The target is DNA ligase (ATP) from Bradyrhizobium, possibly a single domain of it: MFEHAAKLNFEGIISKNAQAPYRSDRNEGWWKIKTVQKGKFPVIGFIKDPTGVAALYLGKREGKDLVYMGKVGTGWSRTVSSQIRKQLDTVVSPKSKLTKPIKKPKATWVEPMFFADVEYRDITSEGLLRQSSFKGLKRK

The starting design is a 72-residue minibinder: DELERDYVYVRDQLNKLASEGLDSEYFEDQMEDVYSDYEEVKSSPQDRQKLRRYRRRLKQLNRQILRRRRQQ

The two are predicted to dock like this:
Amino acid sequence: MFEHAAKLNFEGIISKNAQAPYRSDRNEGWWKIKTVQKGKFPVIGFIKDPTGVAALYLGKREGKDLVYMGKVGTGWSRTVSSQIRKQLDTVVSPKSKLTKPIKKPKATWVEPMFFADVEYRDITSEGLLRQSSFKGLKRK
Amino acid sequence: DELERDYVYVRDQLNKLASEGLDSEYFEDQMEDVYSDYEEVKSSPQDRQKLRRYRRRLKQLNRQILRRRRQQ
Repeated sequence: MFEHAAKLNFEGIISKNAQAPYRSDRNEGWWKIKTVQKGKFPVIGFIKDPTGVAALYLGKREGKDLVYMGKVGTGWSRTVSSQIRKQLDTVVSPKSKLTKPIKKPKATWVEPMFFADVEYRDITSEGLLRQSSFKGLKRK
Repeated sequence: DELERDYVYVRDQLNKLASEGLDSEYFEDQMEDVYSDYEEVKSSPQDRQKLRRYRRRLKQLNRQILRRRRQQ
């Protein structure tokens, strides 16, 4: 029955070819072909929680600048969250390394030595990742 | 203890929702609010109203996540 919901994944994201509008109004299709972008972004901070990390703050190199790209708050198991936290705790910095600092009072800032592989739907007009999911952490 | 274990359980459910390919962004934002409630309970352990609010919001979030995981 609900096959088609997807109308709106912004088809205009036609950036791809598009397809099908699948969606019957209404959404929600569970069956849908999602267009997924992939990126690798330096981790510039994180939020602590009892499982390890609640979120990672990500940056992007643009020339000599390090620009804020948004956060990722899921994509890891409990074990992986703890492992991320142990790694990031080794490079904690007293201040943000972003070229233009952002106000995130719960953030723990880090040197941008680790990179997160993420999948995401698109980037907002403000330059932030949308619907991102963590896929792995690598040290540079 | 029990408050942390409940938080961790719901975090696991959120991670499962995301691993199933569902959009988790709304629930991630709600989880941040619930974590703030958890921290308030930890710093004011005698405040029963904060404890009730935390438990209530965590339960609501868990139900919403499970409902979303069941929708197709």

The site includes the target's stretch from Ile47 to Ala55, a strand and loop from Lys71 to Trp76, and its Arg78, Lys106 and Gln131. The binder's first helix lies along target Asp49, Pro50 and Thr51 and reaches the loop backbone at Gly73 and Trp76. Its second helix faces target Pro50, Lys71 and Lys106.

All structures and effects described here are computational predictions assessed at the interface, not measurements. Each design is made from, and compared with, the best so far, called the parent sequence.

Tyr35Ile, in the second helix, raises predicted affinity sharply. The tyrosine rests against target Lys48, Asp49 and Pro50, whereas isoleucine touches only Asp49, and the binder shifts. A smaller side chain may let the helices settle better around this loop. The edit enters the parent sequence.

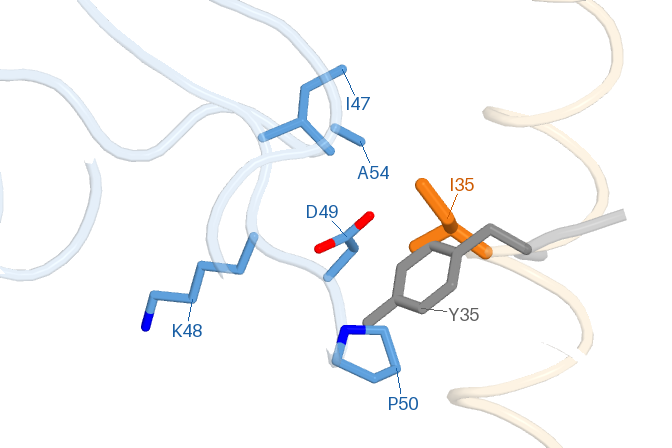
Tyr35Ile, with the old side chain in gray, the new one in orange, and target Ile47, Lys48, Asp49, Pro50 and Ala54 in blue. Dashes in these pictures mark polar contacts in a single prediction; only those that persist from model to model count as bonds in the text.

Tyr7Leu with Ser36Pro is expected to hurt badly. In the first helix, leucine keeps the contact with target Pro50 but loses the tyrosine's hydrogen bond and packing with Asp49. Proline leans on target Lys106, to which serine was hydrogen-bonded. The binder moves, losing contacts made by its Val8, Arg11 and Ile35. Either the missing phenol or a proline straining the second helix could be responsible.

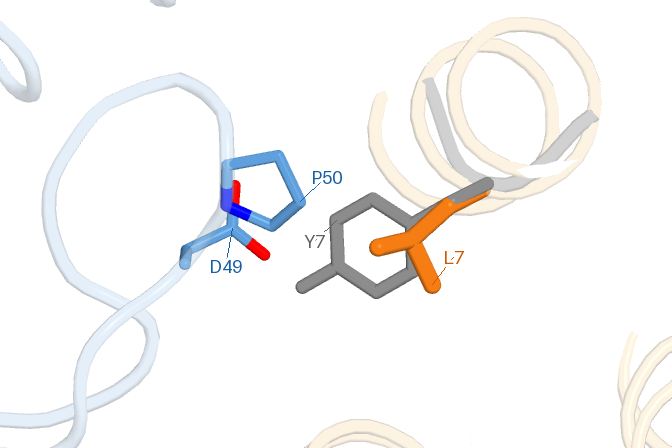
Tyr7Leu beside target Asp49 and Pro50, with the old binder laid onto the new pose.

With Glu28Gln and Tyr38Ile, both in the second helix, predicted affinity falls. Glutamine preserves the hydrogen bond to the target's Gly73 backbone and the fit against Gly73 and Thr74. Isoleucine no longer reaches target Pro50, and new hydrogen bonds elsewhere do not compensate. Losing the ring against proline is a plausible cause, though the charge removed at position 28 may also matter.

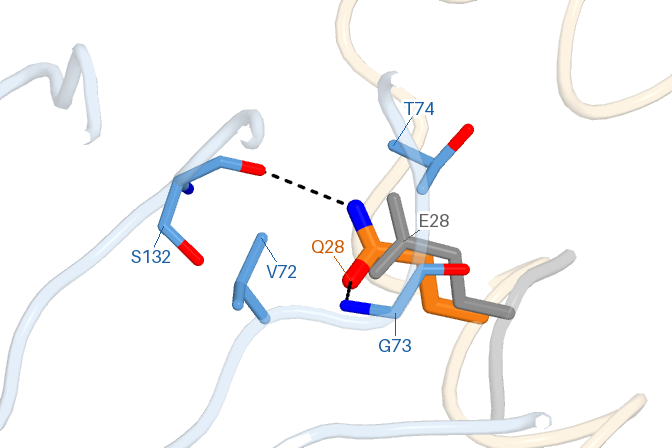
Glu28Gln near target Val72, Gly73, Thr74 and Ser132.

Glu4Ile and Glu32Gln together are expected to help. Near the start of the first helix, Ile4 only grazes target Pro50, where glutamate was packed. Gln32 stays against target Ile47 but gives up the salt bridge to Lys71, which pairs with binder Glu28 in the shifted pose. Binder Asn15 gains a hydrogen bond to the target's Gly75 backbone, while some other contacts lapse. The benefit may lie in this rearrangement, and both edits are carried forward.

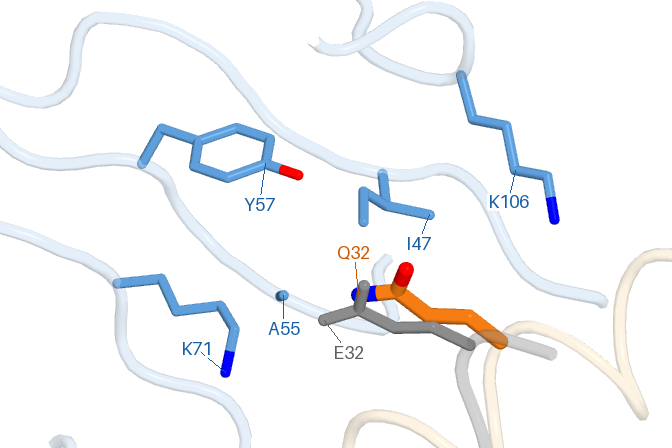
Glu32Gln among target Ile47, Ala55, Tyr57, Lys71 and Lys106.

Combining Asn15Ile, Asp29Trp and Tyr38Trp makes predicted affinity fall steeply. Ile15 touches target Thr74 but cannot replace the amide's hydrogen bonds to the Gly75 and Trp76 backbone. Trp29 loses the salt bridge to target Lys71 and finds no lasting partner, while Trp38 still covers target Pro50. The binder shifts, and the lost polar contacts seem the likeliest cost, although no edit is isolated.

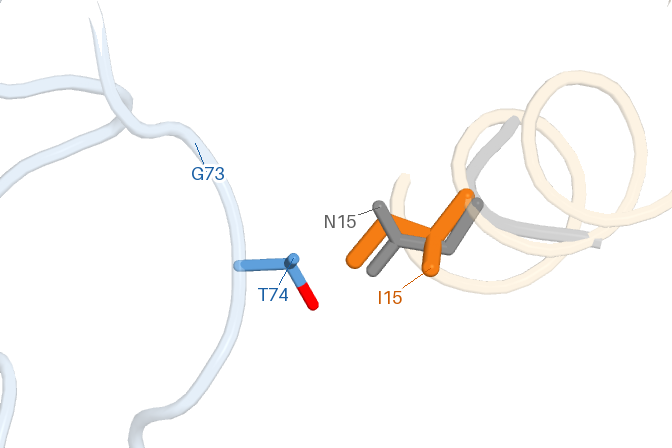
Asn15Ile by target Gly73 and Thr74, with the old binder superimposed on the new pose.

Asp33Glu, in the second helix, is expected to hurt considerably. Aspartate hardly reaches target Lys106 in this parent sequence; the longer glutamate forms a salt bridge with it, and the pose moves. That apparently favorable contact does not explain the result.

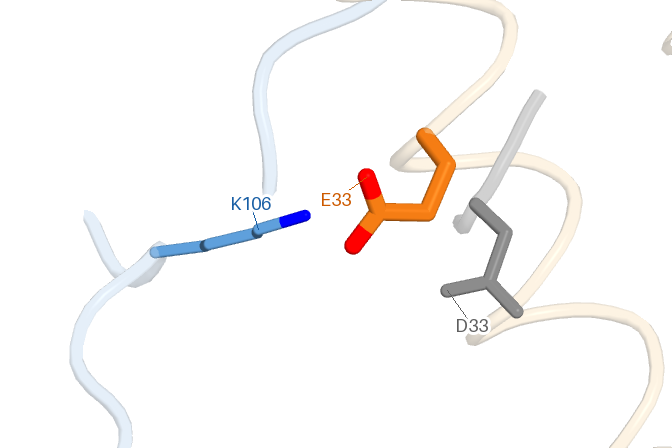
Asp33Glu next to target Lys106.

For Arg11Tyr, Gln32His and Leu51Arg, predicted affinity rises. Tyr11, in the first helix, keeps arginine's hydrogen bond to the target's Gly73 backbone, adds one to the Ala54 backbone and packs against that alanine. His32 remains on target Ile47, and its backbone bonds to Lys106, which binder Ser36 releases. Arg51, in the third helix, makes no stable target contact, nor did the leucine. A ring tipped with a hydroxyl may suit the small residues and exposed backbone near position 11, but credit cannot be divided. All three edits join the parent sequence.

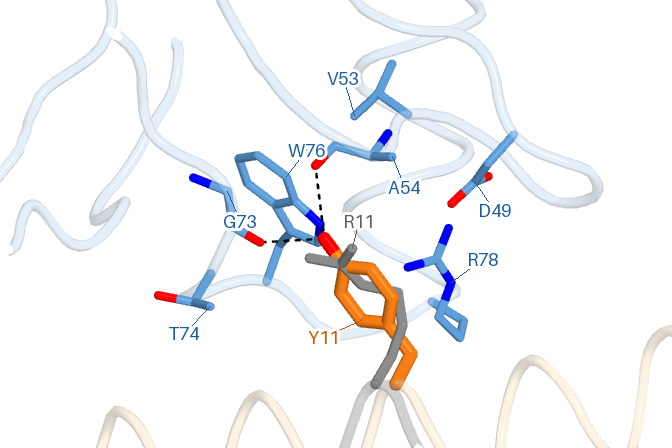
Arg11Tyr amid target Asp49, Ala54, Gly73, Thr74 and Trp76.

Ala18Leu with His32Tyr brings a large fall in predicted affinity. In the parent sequence, Ala18 of the first helix sits against target Thr74, and His32 against target Ile47. The variant cannot be placed reliably, so crowding by either larger side chain is only a guess.

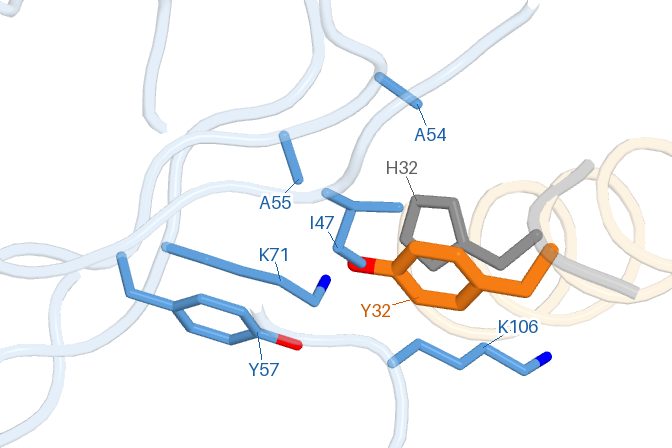
His32Tyr near target Ile47, Tyr57, Lys71 and Lys106, with the variant laid onto the earlier pose.

Tyr11Phe and Leu14Asp, both in the first helix, are expected to hurt greatly. The binder adopts a different pose: Phe11 lies against target Trp31 and Gln131, and Asp14 forms a salt bridge with target Arg130. Phenylalanine lacks the hydroxyl for bonding to the target's Ala54 and Gly73 backbone, and aspartate puts a charge where leucine met target Thr74. Either could unseat the original arrangement.

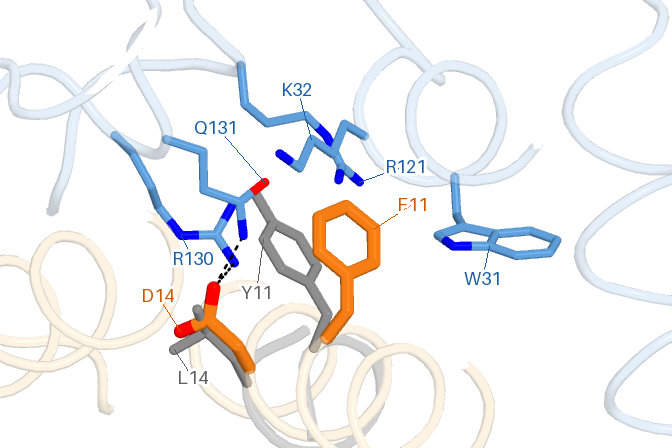
Tyr11Phe and Leu14Asp near target Trp31, Arg130 and Gln131, with the old binder laid onto the new pose.

His32Phe leaves predicted affinity about level. Phenylalanine spreads from target Ile47 across Ala54, Ala55 and Lys71, but the backbone bond to Lys106 goes. Binder Ser36 regains its bond to that lysine, while binder Glu25 loses a salt bridge to target Lys71. Gains and losses may cancel, and histidine stays.

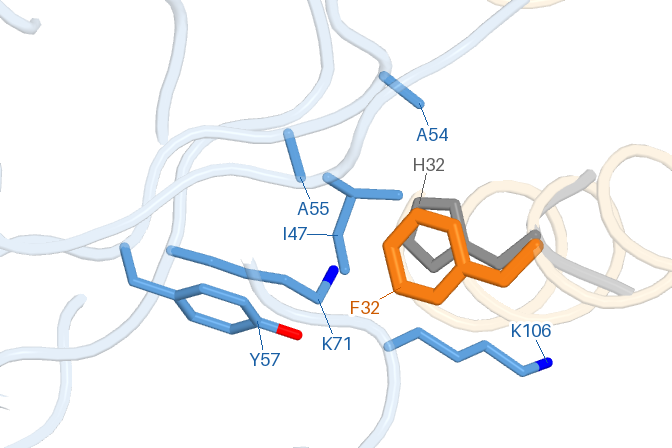
His32Phe among target Ile47, Ala54, Ala55, Lys71 and Lys106.

Gln71Lys, near the end of the binder's third helix, is expected to make little difference. Neither side chain holds a contact with the target, which probably accounts for the result.

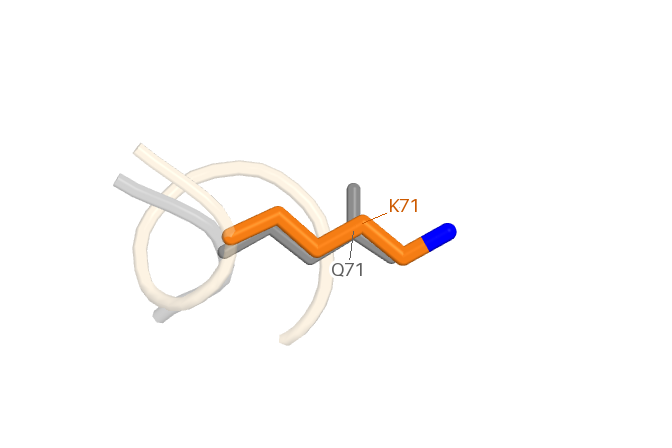
Binder Gln71Lys, with no target residue near enough to draw.

With Glu25Arg, early in the second helix, predicted affinity falls a long way. The salt bridge to target Lys71 gives way to neighboring positive charges. Repulsion is the likely explanation, and a new backbone hydrogen bond from binder Gly21 to target Gln131 does not rescue the design.

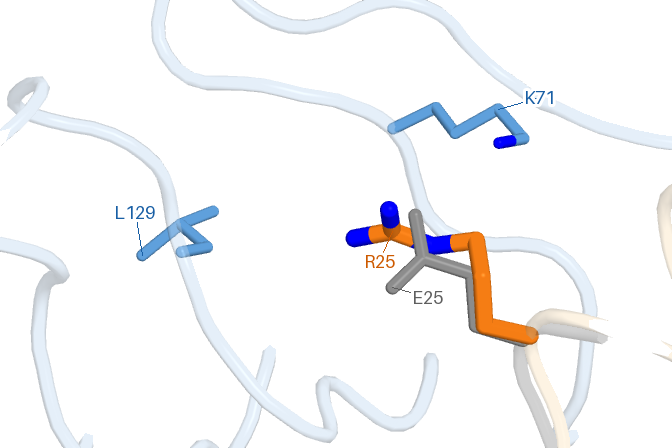
Glu25Arg beside target Lys71 and Leu129.

Leu14Phe, Leu22Phe and Glu25Leu are together expected to hurt severely. Beforehand, Leu14 touches target Thr74, Leu22 in the connecting loop skims target Gln131, and Glu25 pairs with target Lys71. No dependable pose emerges afterward, so the effects of added bulk and lost charge cannot be separated.

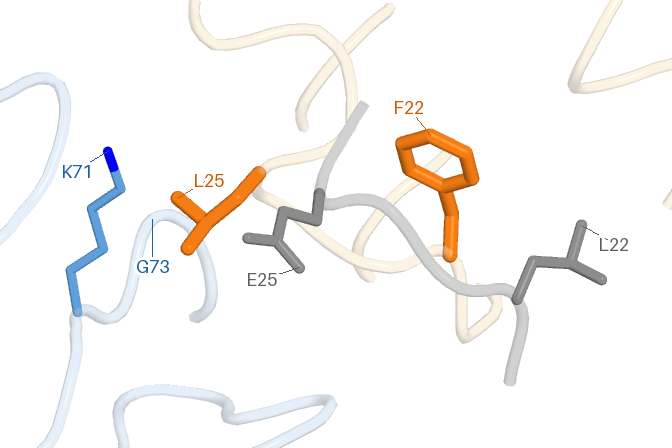
Glu25Leu and Leu22Phe with target Lys71 and Gly73.

Pairing Glu25Leu with Ser36Asp leaves predicted affinity essentially unchanged. Leucine gives up the salt bridge to target Lys71, while Asp36 forms one with target Lys106, which serine scarcely reached. One bridge may replace the other, or removing the charge at position 25 may simply cost much less than reversing it. Neither edit is kept.

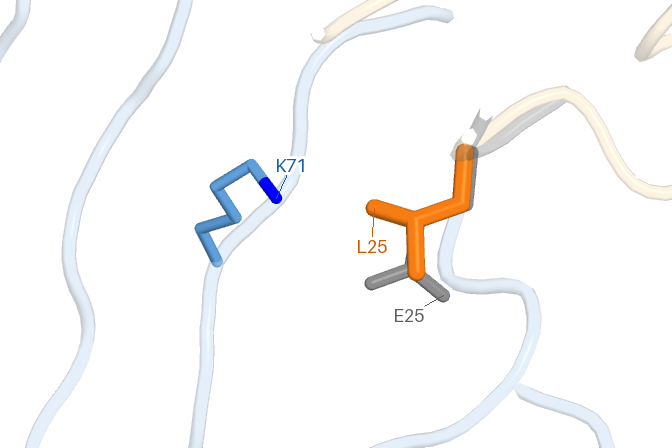
Glu25Leu next to target Lys71.

Tyr7His with Asp23Pro lowers predicted affinity markedly. Tyr7 normally bonds to target Asp49 and lies over Asp49 and Pro50, while Asp23 in the binder's loop touches target Gln131. The new placement is too uncertain to interpret. Histidine may be too short to stand in for tyrosine, or proline may distort the loop.

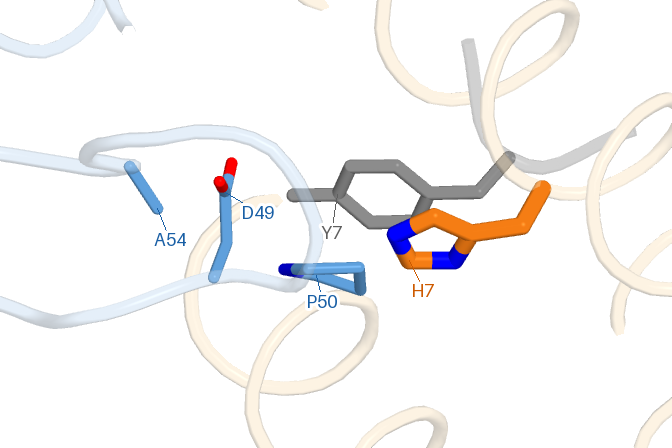
Tyr7His by target Asp49, Pro50 and Ala54, with the variant superimposed on the earlier pose.

Asp33Gln is expected neither to help nor to hurt. In the current parent sequence Asp33 forms a salt bridge with target Lys106, which glutamine merely brushes. The bridge therefore appears to contribute little. Aspartate is retained.

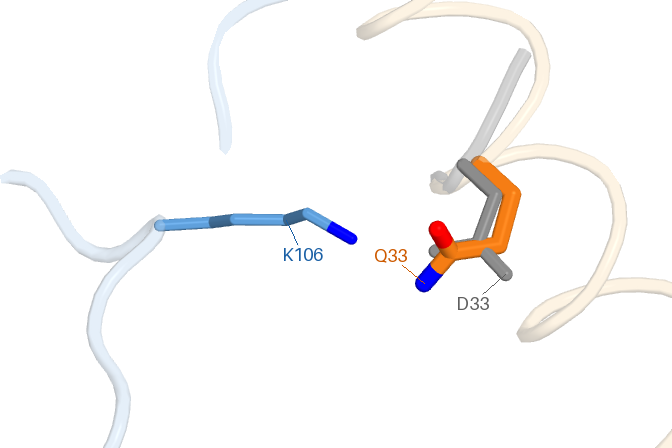
Asp33Gln beside target Lys106.

With Gly21Glu and Ser36Glu, predicted affinity falls heavily. Gly21 has only a glancing contact with target Gln131, as does Ser36 with target Lys106, and the variant has no trustworthy pose. The contacts offer no explanation, though the binder's loop may need glycine's flexibility.

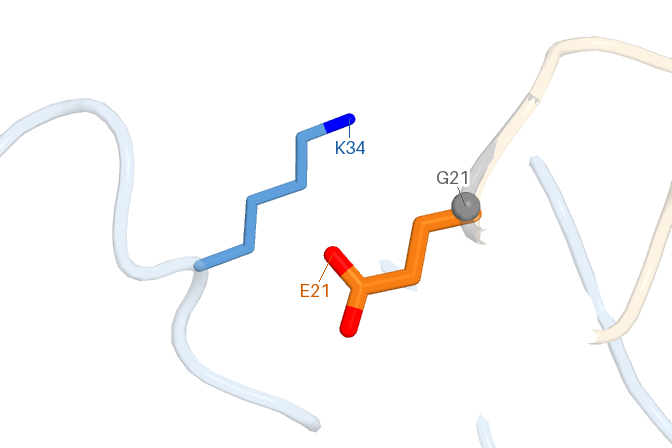
Gly21Glu near target Lys34, with the variant laid onto the earlier pose.

Val8Tyr, in the first helix, holds predicted affinity roughly steady. Valine touches target Arg78; tyrosine keeps that contact and adds packing and hydrogen bonds with Asp49 and Thr51. However, binder Tyr7 loses its bond to target Asp49, and binder Tyr11 switches from the target's Ala54 and Gly73 backbone to that of Trp76. The new ring seems to gain at its neighbors' expense, and valine stays.

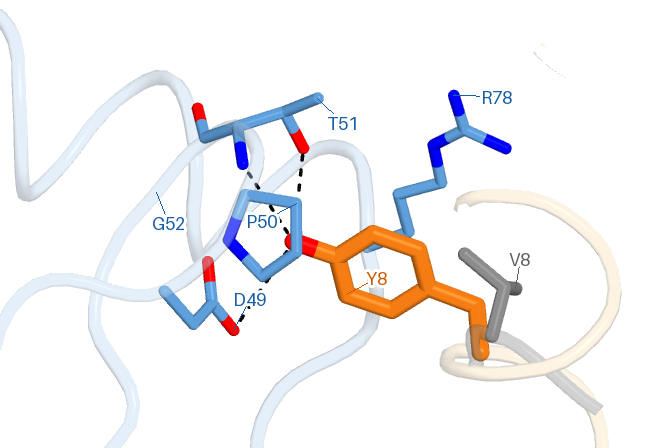
Val8Tyr among target Asp49, Pro50, Thr51, Gly52 and Arg78.

The best design overall carries Glu4Ile, Arg11Tyr, Glu32His, Tyr35Ile and Leu51Arg. Its interface is modelled with confidence, and its predicted affinity is far above that of the start.

Its sequence is: DELIRDYVYVYDQLNKLASEGLDSEYFEDQMHDVISDYEEVKSSPQDRQKRRRYRRRLKQLNRQILRRRRQQ

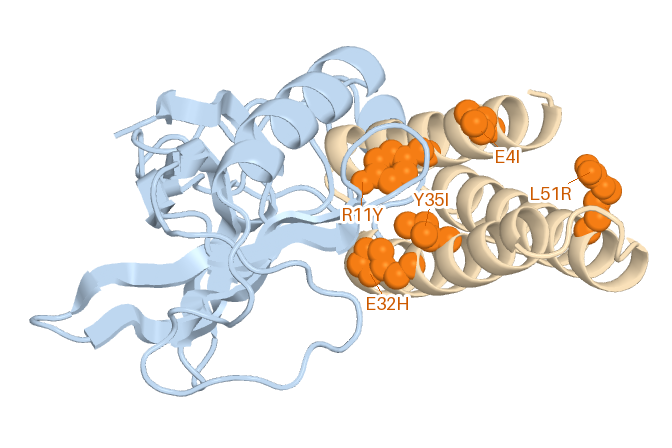
The whole final complex, with the target pale blue, the binder pale orange and side chains that differ from the start as orange spheres.

Around the target's Asp49 and Pro50, the predictions favor a compact hydrophobic residue at binder position 35, the only gain traced to a single edit, flanked by tyrosines at 7 and 38. Along the exposed target backbone at Ala54 and Gly73 to Trp76, they favor hydrogen-bonding side chains, the binder's Tyr11 and Asn15, with its modestly sized Leu14 and Ala18 against target Thr74. Apart from position 35, these preferences are inferred from combined edits.

On the second helix, histidine and phenylalanine at position 32 are predicted to serve about equally against target Ile47, and the favored design keeps acids at 25, 28 and 29 near target Lys71. The predictions argue against a positive charge at 25 and glutamate at 33, and less directly against introducing prolines or adding bulk in and near the connecting loop. Extra contacts alone do not assure a predicted gain, and salt bridges to target Lys106 show no clear benefit.